Designing a minibinder against a DeoR/GlpR family transcription regulator from Clostridioides difficile

The target is a DeoR/GlpR family DNA-binding transcription regulator from Clostridioides difficile, and the binder is a 69-residue minibinder.

Target sequence: MLKRKKINSNDKKQIAIKCSEFINTNDTIFMDTGTTVLEVSKNLKDKKNLTVITNSILVANELMNTNIKVYVLGGYLRETEGSFSGPLTLSAIEQFNVDKAILGAGGITLENGISDYHLEEALVRKKMIERSRKSIVVVEPPKFGINSFASVAPIEHIDTIITSASIDHNIIIEFSQKGIPLVIADN

Starting binder design: SNLTLEEYAALVQTQVDQSSPTANEQVEEAVRKLAEKVGMTEEESREAADVAKARVKAFKERKAKFRGQ

The predicted pose of the binder on its target:
Amino acid sequence: MLKRKKINSNDKKQIAIKCSEFINTNDTIFMDTGTTVLEVSKNLKDKKNLTVITNSILVANELMNTNIKVYVLGGYLRETEGSFSGPLTLSAIEQFNVDKAILGAGGITLENGISDYHLEEALVRKKMIERSRKSIVVVEPPKFGINSFASVAPIEHIDTIITSASIDHNIIIEFSQKGIPLVIADN
Amino acid sequence: SNLTLEEYAALVQTQVDQSSPTANEQVEEAVRKLAEKVGMTEEESREAADVAKARVKAFKERKAKFRGQ
């Protein structure tokens, strides 16, 4: 008997919990914008000596009542996403070299990698990947198969891809056959 | 079980941080959990672990090449 899960009401929480397992005490991390990354930020309170650098006003707000050290990458604020972008944001990222980048995606395919429909956010994600030792993409199942307007990175440039257990198993097999393992949150 | 060896290895890898220095230990733990859940034989478990570990090694080698070693 298949376990029945409440579809989509629980996926972000499962992904966020699994992603938190990849974040260690003493890490310095970039945190991107997006609702899935915001959910990750809610799961970090047990990480001692964590430093977060974020372009998300929402992530920054979530972390205010914690012991986590936060740097906010300022710039042009896009109110619909609560994200900073533009030349000031990109320049600020260059001040940092971090252990991990925690990123969302507007779309993910084997052929075209990680994409987004908003160019300025895609540019921030590209820079975060370049300035981190390890990139982690957190992405819900509906994003698989979408190739959006702005390219972020080839799939081979991403170190870890985390999605939820509701993903079609054929997608797991397809990615595995191309040498791209998916991490599945099945809490 | 009706899964192929490649499918077992793919399922094992879904529970492994491929870039971790403890990735091979994670493979062993994931194989034990999967075997209990789906009833893999000892031979299937060993073979799935071997395939998953080889894939971890290939992944690390690919990343070293792209990251400039």
């Amino acid at each position: 008997m298949l376990k029945r899960k409440k579809i989509n009401s629980n996926d972000k929480k499962q992904i966020a919990i699994k992603c938190s397992e990849f974040i260690n005490t003493n890490d310095t991390i970039f945190m991107d914008t997006g609702t899935t990354v915001l959910e990750v930020s809610k799961n970090l309170k047990d990480k001692k000596n964590l430093t977060v650098i974020t372009n998300s006003i929402l992530v920054a707000n979530e972390l205010m009542n914690t012991n986590i050290k936060v740097y906010v990458l300022g710039g042009y604020l896009r109110e619909t996403e609560g994200s900073f972008s533009g030349p000031l944001t990109l320049s600020a990222i260059e001040q940092f070299n971090v252990d991990k980048a925690i990123l969302g995606a507007g779309g993910i395919t084997l052929e075209n990698g990680i994409s987004d429909y908003h160019l300025e956010e895609a540019l921030v994600r590209k820079k975060m990947i370049e300035r981190s030792r390890k990139s982690i993409v957190v992405v819900e199942p509906p994003k698989f198969g979408i190739n959006s307007f702005a390219s972020v990175a080839p799939i081979e440039h991403i170190d870890t891809i985390i999605t939820s257990a509701s993903i079609d198993h054929n997608i797991i097999i397809e990615f595995s056959q191309k040498g791209i393992p998916l991490v599945i949150a099945d809490n | 079980s009706n899964l192929t060896l490649e499918e077992y290895a793919a399922l094992v890898q879904t529970q492994v941080d491929q870039s971790s220095p403890t990735a091979n230990e994670q493979v062993e733990e994931a194989v034990r959990k999967l075997a209990e859940k789906v009833g893999m034989t000892e031979e299937e478990s060993r073979e799935a672990a071997d395939v998953a570990k080889a894939r971890v090694k290939a992944f690390k080698e690919r990343k070293a090449k792209f990251r400039g070693q």

The structures described here are computer models, and every change in binding is a computed estimate drawn from those models, not a laboratory measurement.

The first round makes the edit Thr14Ile, in the binder's first helix. It is predicted to be severely damaging, so the starting design remains the template. Thr14 lies against the target's Ile172 and Ile184, and its backbone is hydrogen-bonded to the backbone of Ile184. With isoleucine the model does not settle on a reliable placement, so there are no new contacts to compare. Isoleucine is bulkier and lacks threonine's hydroxyl, and perhaps one of those differences is poorly accommodated where the helix runs so close to the target.

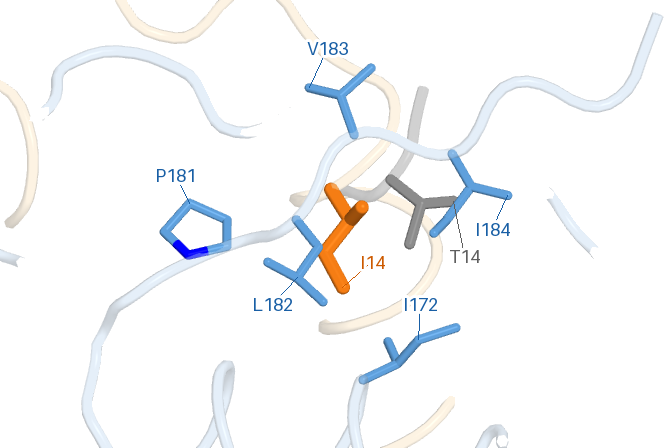
Close-up of Thr14Ile, with the old side chain in gray, the new one in orange and the target's Ile172, Pro181, Leu182, Val183 and Ile184 in blue; the variant is laid onto the earlier design's pose. Only one of the repeated predictions is pictured each time, with dashes for its possible hydrogen bonds; the text goes by what most predictions agree on, which may be fewer bonds.

The next edit is Lys63Met, in the binder's third helix. The variant is predicted to bind better, and it becomes the new template. Lys63 makes a salt bridge with the target's Asp159 and hydrogen bonds to the backbone of Glu156 and Ile158. Met63 gives all of that up and keeps only a touch against Asp159. Elsewhere, the binder's Ser19 now rests against Lys134 and its Arg62 against Glu156. The contact list alone would not suggest a gain. One possible reason is that methionine, being uncharged, pays less than lysine for leaving water.

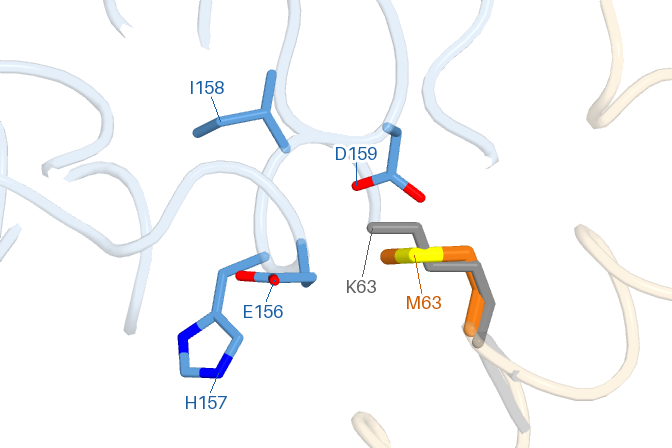
Close-up of Lys63Met with the target's Glu156, His157, Ile158 and Asp159.

Arg62His follows, one position earlier in the same helix. Predicted binding is greatly reduced, and the template stays as it was. Arg62 hydrogen-bonds to the backbone of the target's Glu156 and lies against that residue, and His62 does both as well. The recorded losses are at neighboring binder residues: Phe59 no longer meets Pro181, and Met63 no longer meets Asp159. Histidine is shorter than arginine and usually carries less positive charge, which may make it a weaker partner for the acidic Glu156.

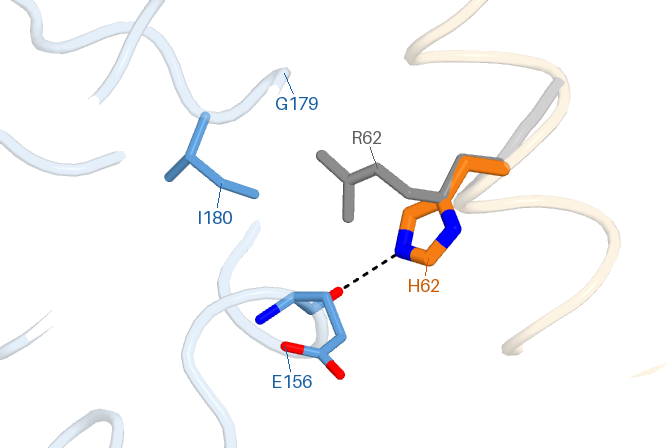
Close-up of Arg62His with the target's Glu156, Gly179 and Ile180.

Val16Ile changes a residue in the loop after the binder's first helix. The edit is computed to be strongly unfavorable and is not kept. In the template, Val16 has only a marginal contact with the target's Val183. The isoleucine variant gives no dependable model of the complex, so the contacts cannot show what goes wrong. The added bulk may be hard to fit in this short loop, even though the side chain does little at the interface itself.

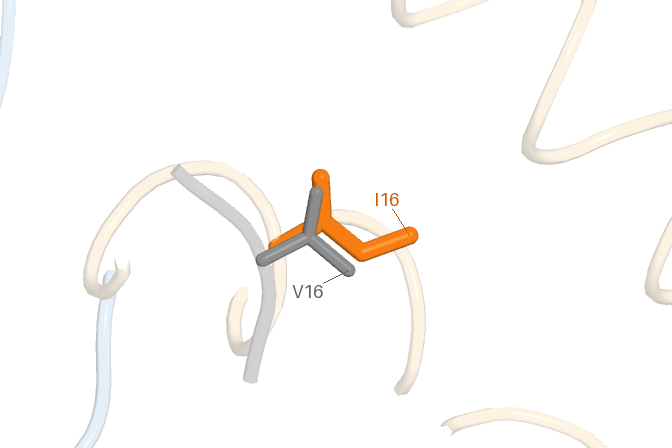
Close-up of Val16Ile, with the variant laid onto the earlier design's pose and no target residue close enough to be drawn.

Asp17Gln comes one position further along that loop. It is predicted to diminish binding greatly, and the template is unchanged. Asp17 sits against the target's Phe22, and in the starting design it also forms a salt bridge with Lys134. The model finds no trustworthy position for the glutamine variant. Glutamine is polar but neutral, so a likely cost is the loss of a negative charge near the target's lysine.

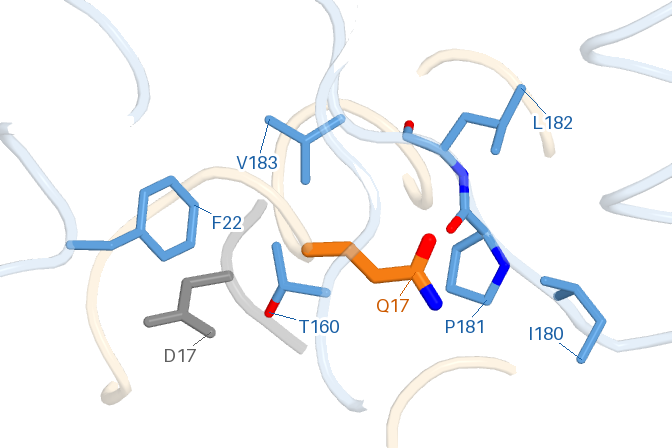
Close-up of Asp17Gln, with the variant laid onto the earlier design's pose and the target's Phe22, Thr160, Ile180, Pro181, Leu182 and Val183 shown.

In the next round the edit is Ala10Asn, in the first helix. This variant is predicted to bind far worse, and the template stands. Ala10 lightly brushes the target's Ile172, Ile173 and Ser176, while Asn10 sits more firmly against Ser176. Asp17 and Ser19 of the binder both gain hydrogen bonds to Thr160. Against that, Glu7 loses its contact with Ile173, Arg55 its hydrogen bond to Ser176, and Phe59 its contact with Pro181. A larger, polar side chain probably suits this spot beside two isoleucines less well than a small, nonpolar one.

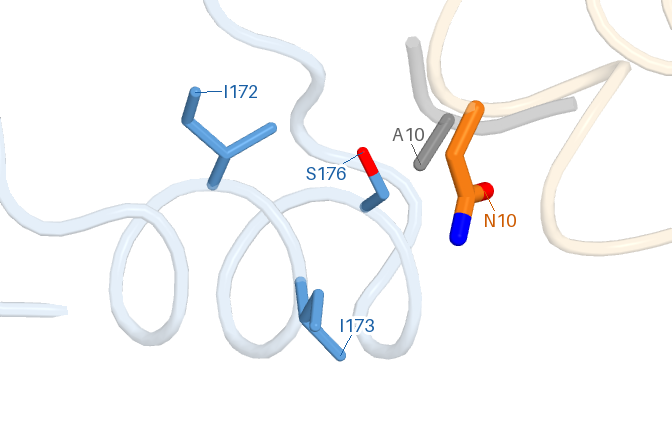
Close-up of Ala10Asn with the target's Ile172, Ile173 and Ser176.

Val16Thr returns to the loop, this time with a side chain of nearly the same size. It is predicted to be damaging, though less so than isoleucine at this position, and it is dropped. Thr16 keeps the same faint contact with the target's Val183. The binder's Gln13 gains a hydrogen bond to Ser176, while Phe59 loses Pro181. Threonine is more polar than valine, and that may be what counts against it, but the contacts do not settle the matter.

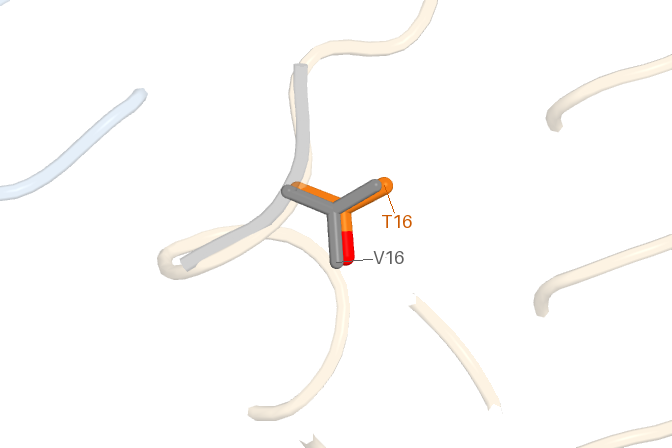
Close-up of Val16Thr, with no target residue close enough to be drawn.

Arg67Gln is an edit near the end of the third helix. Predicted binding falls sharply, and the template is retained. Arg67 forms a salt bridge with the target's Asp159 and hydrogen-bonds to the backbone of Ser132 and Arg133. No reliable complex emerges for the glutamine variant. Glutamine can still hydrogen-bond, but it has no positive charge to offer Asp159, which is the likeliest reason for the drop.

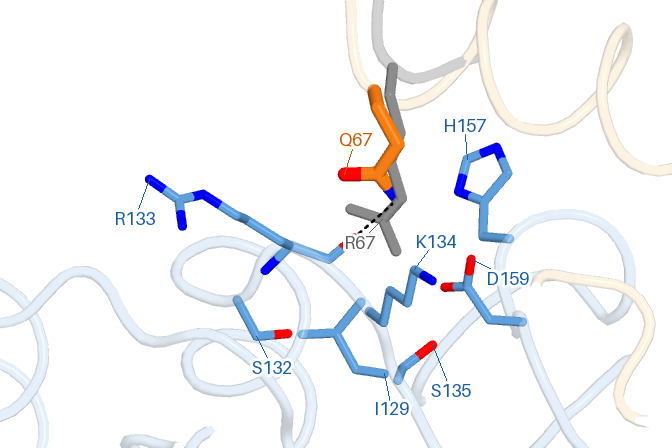
Close-up of Arg67Gln with the target's Ile129, Ser132, Arg133, Lys134, Ser135, His157 and Asp159.

Gln18Ile is made in the loop between the binder's first two helices. It is computed to be unfavorable, and the template does not change. Gln18 rests on the target's Pro181, and Ile18 does the same without reaching any further residue. Meanwhile the binder's Gln15 loses its hydrogen bond to the backbone of Ile184. Here a greasier side chain appears to bring no additional contact that would make up for the loss.

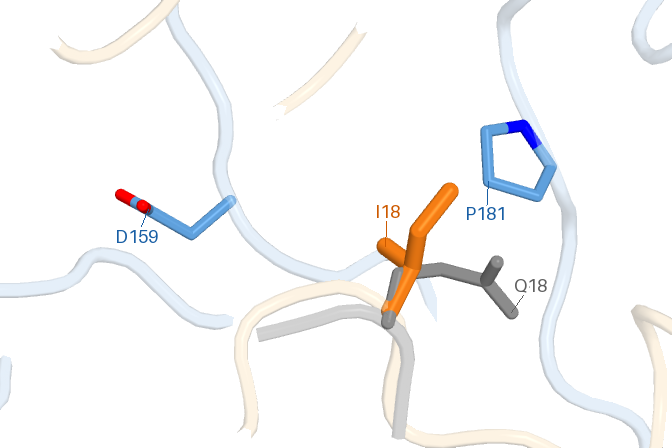
Close-up of Gln18Ile with the target's Asp159 and Pro181.

Gln13Lys places a charge on the first helix. The variant is predicted to bind much worse and is set aside. In the template, Gln13 lies against the target's Pro181. With lysine the modelled complex is too uncertain to read contacts from. A positive charge gains nothing from a nonpolar proline, which may be part of the problem.

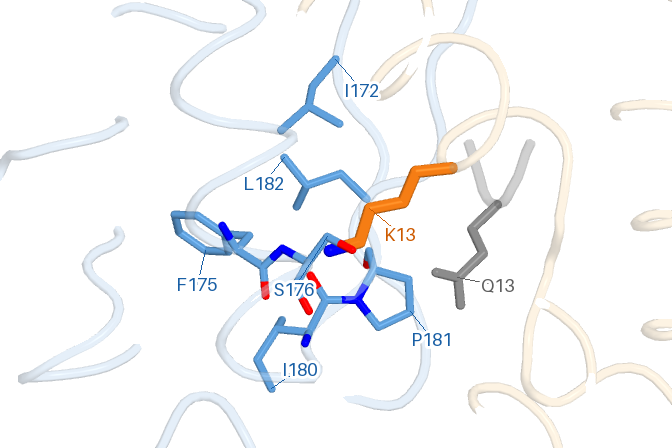
Close-up of Gln13Lys, with the variant laid onto the earlier design's pose and the target's Ile172, Phe175, Ser176, Ile180, Pro181 and Leu182 shown.

Gln18Trp revisits the loop position where isoleucine was tried. This edit is predicted to be advantageous, and it joins Lys63Met in the template. Whereas Gln18 meets only the target's Pro181, Trp18 covers Gly179, Ile180 and Pro181. On the first helix, Glu6 gains a hydrogen bond to Ser176 and a contact with Gln177, and Ala10 now touches Ile173. In exchange, Gln13 leaves Pro181 and Thr14 leaves Ile172. The broad aromatic surface of tryptophan probably accounts for much of the benefit, since isoleucine at the same place reaches only the proline.

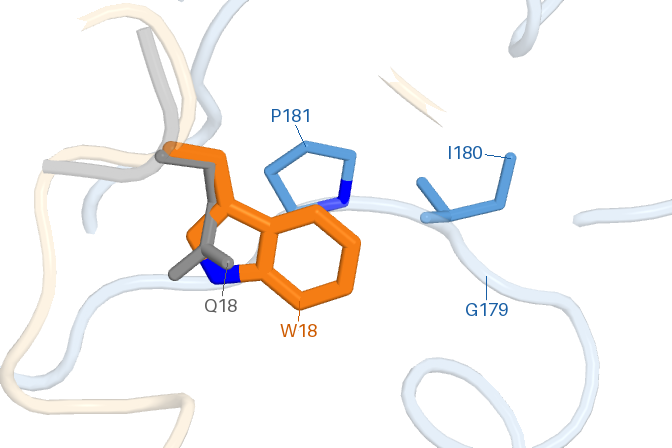
Close-up of Gln18Trp with the target's Gly179, Ile180 and Pro181.

Phe59Tyr adds a hydroxyl to an aromatic residue on the third helix. It is predicted to weaken binding, and the template is kept. Phe59 sits against the target's Asp159 and Pro181. Tyr59 holds both contacts and adds a hydrogen bond to the backbone of Asp159. On paper this looks like a gain, so the contacts do not explain the result.

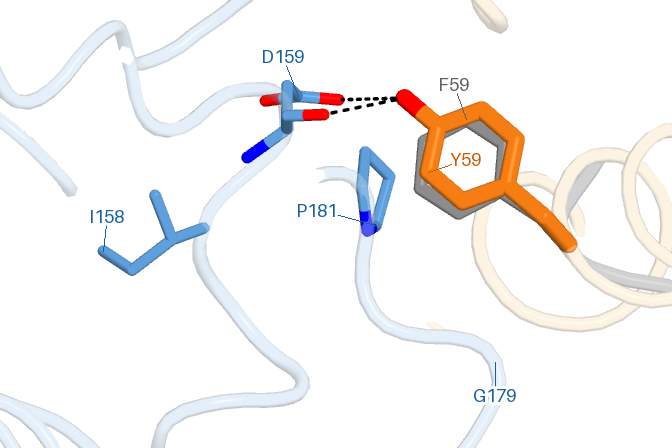
Close-up of Phe59Tyr with the target's Ile158, Asp159, Gly179 and Pro181.

Arg67Thr tests a second replacement for the arginine near the end of the third helix. It is predicted to be highly damaging, and the template stands. Arg67 pairs with the target's Asp159 and hydrogen-bonds to the backbone of Arg133, whereas Thr67 makes no lasting contact with the target. The binder's Asp17 also loses its salt bridge with Lys134. Threonine is short and uncharged, so it cannot replace the ion pair. Glutamine, also neutral, fared similarly.

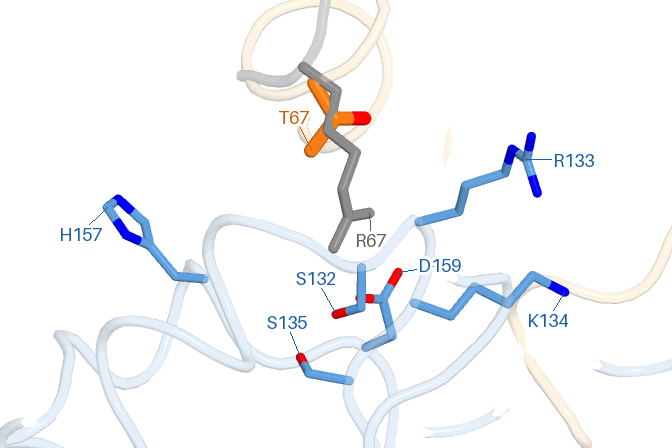
Close-up of Arg67Thr with the target's Ser132, Arg133, Lys134, Ser135, His157 and Asp159.

Trp18Tyr swaps the loop tryptophan for a smaller aromatic. Predicted binding is much reduced, so Trp18 stays. Tyr18 still meets the target's Pro181 but loses Gly179 and Ile180. Glu6 loses its contacts with Ser176 and Gln177, and Ala10 loses Ile173. Thr14 regains Ile172, and Asp17 and Ser19 pick up hydrogen bonds to Thr160, yet these do not compensate. Being aromatic seems not to be enough here, and the larger surface of tryptophan appears to matter.

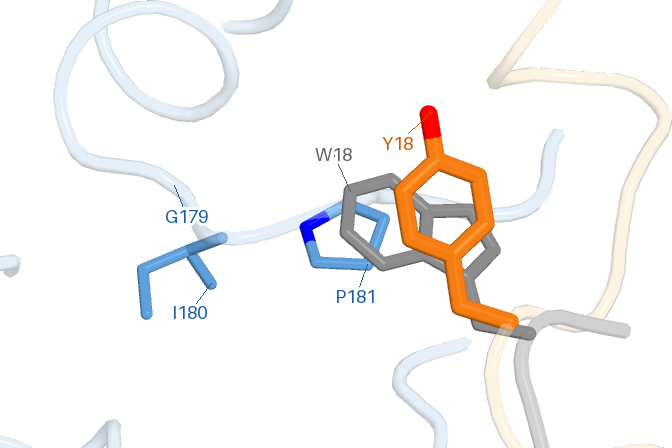
Close-up of Trp18Tyr with the target's Gly179, Ile180 and Pro181.

Phe66Tyr is an edit on the third helix, beside the target's His157. Predicted binding is essentially unchanged, and the template keeps its phenylalanine. Tyr66 stays against His157 as Phe66 does, and adds a hydrogen bond to it. Elsewhere, the binder's Leu11 loses its contact with His169. The added bond and the lost contact may roughly cancel.

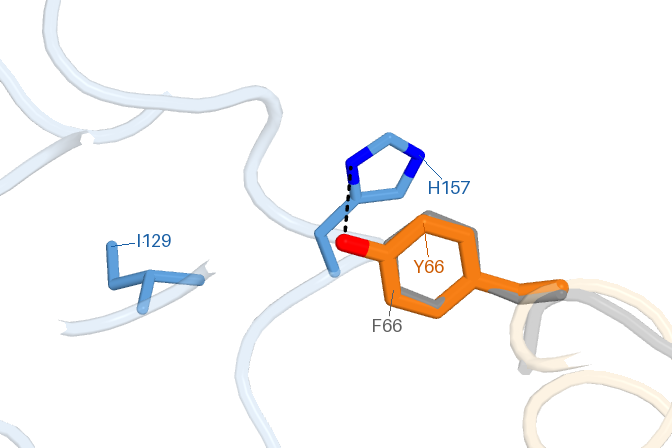
Close-up of Phe66Tyr with the target's Ile129 and His157.

Ser19Glu puts an acidic side chain in the loop near the target's Lys134. The edit is computed to be strongly unfavorable and is not carried forward. Ser19 hydrogen-bonds to Lys134, and Glu19 forms a salt bridge with that lysine instead. However, Glu19 also lies close to Asp159, another negative charge. Repulsion between the two acids plausibly outweighs the new ion pair.

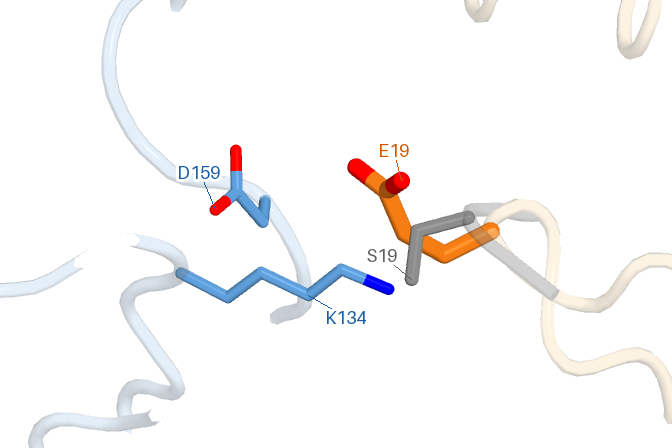
Close-up of Ser19Glu with the target's Lys134 and Asp159.

The best design of the run is therefore the starting sequence with two edits, Lys63Met and Gln18Trp, and it is predicted to bind far better than the start.

Final design: SNLTLEEYAALVQTQVDWSSPTANEQVEEAVRKLAEKVGMTEEESREAADVAKARVKAFKERMAKFRGQ

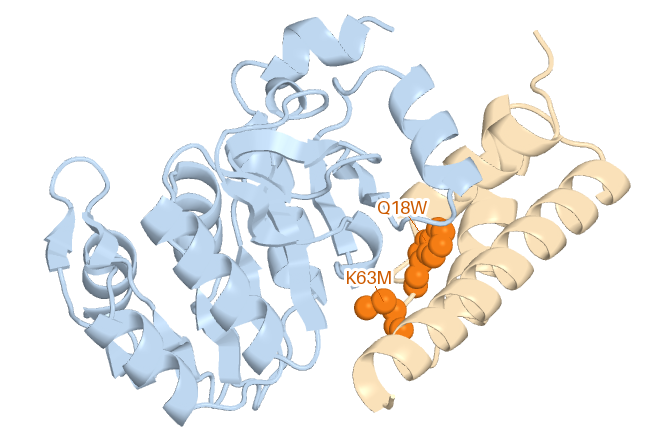
The whole final complex, with the target in pale blue, the binder in pale orange and the side chains that differ from the start as orange spheres.

Taken together, the predictions favor a binder that covers the target's Gly179, Ile180 and Pro181 with a large aromatic side chain. At position 18 tryptophan does this best, while glutamine, isoleucine and tyrosine meet only the proline. At position 67 they favor an arginine facing Asp159, since both neutral replacements are costly. Arginine is also preferred over histidine at position 62, near Glu156. A positive charge is not useful everywhere, though: methionine outperforms lysine at position 63, despite giving up a salt bridge, and lysine does badly in place of Gln13.

Around the target's Lys134, the favored arrangement is Asp17 with a small, neutral Ser19. Glutamine at 17 loses the charge, and glutamate at 19 brings a second acid too close to Asp159. On the first helix, the predictions favor keeping Ala10 small and leaving Thr14 alone, although only one replacement was tried at each. Val16 tolerates neither isoleucine nor threonine, despite its slight contact with the target. Phenylalanine is preferred at position 59, for reasons the contacts leave open, while position 66 accepts phenylalanine or tyrosine against His157. The pitfalls to avoid are extra bulk or polarity where the first helix and its loop lie close to the target, loss of the charge facing Asp159, and new negative charge beside it.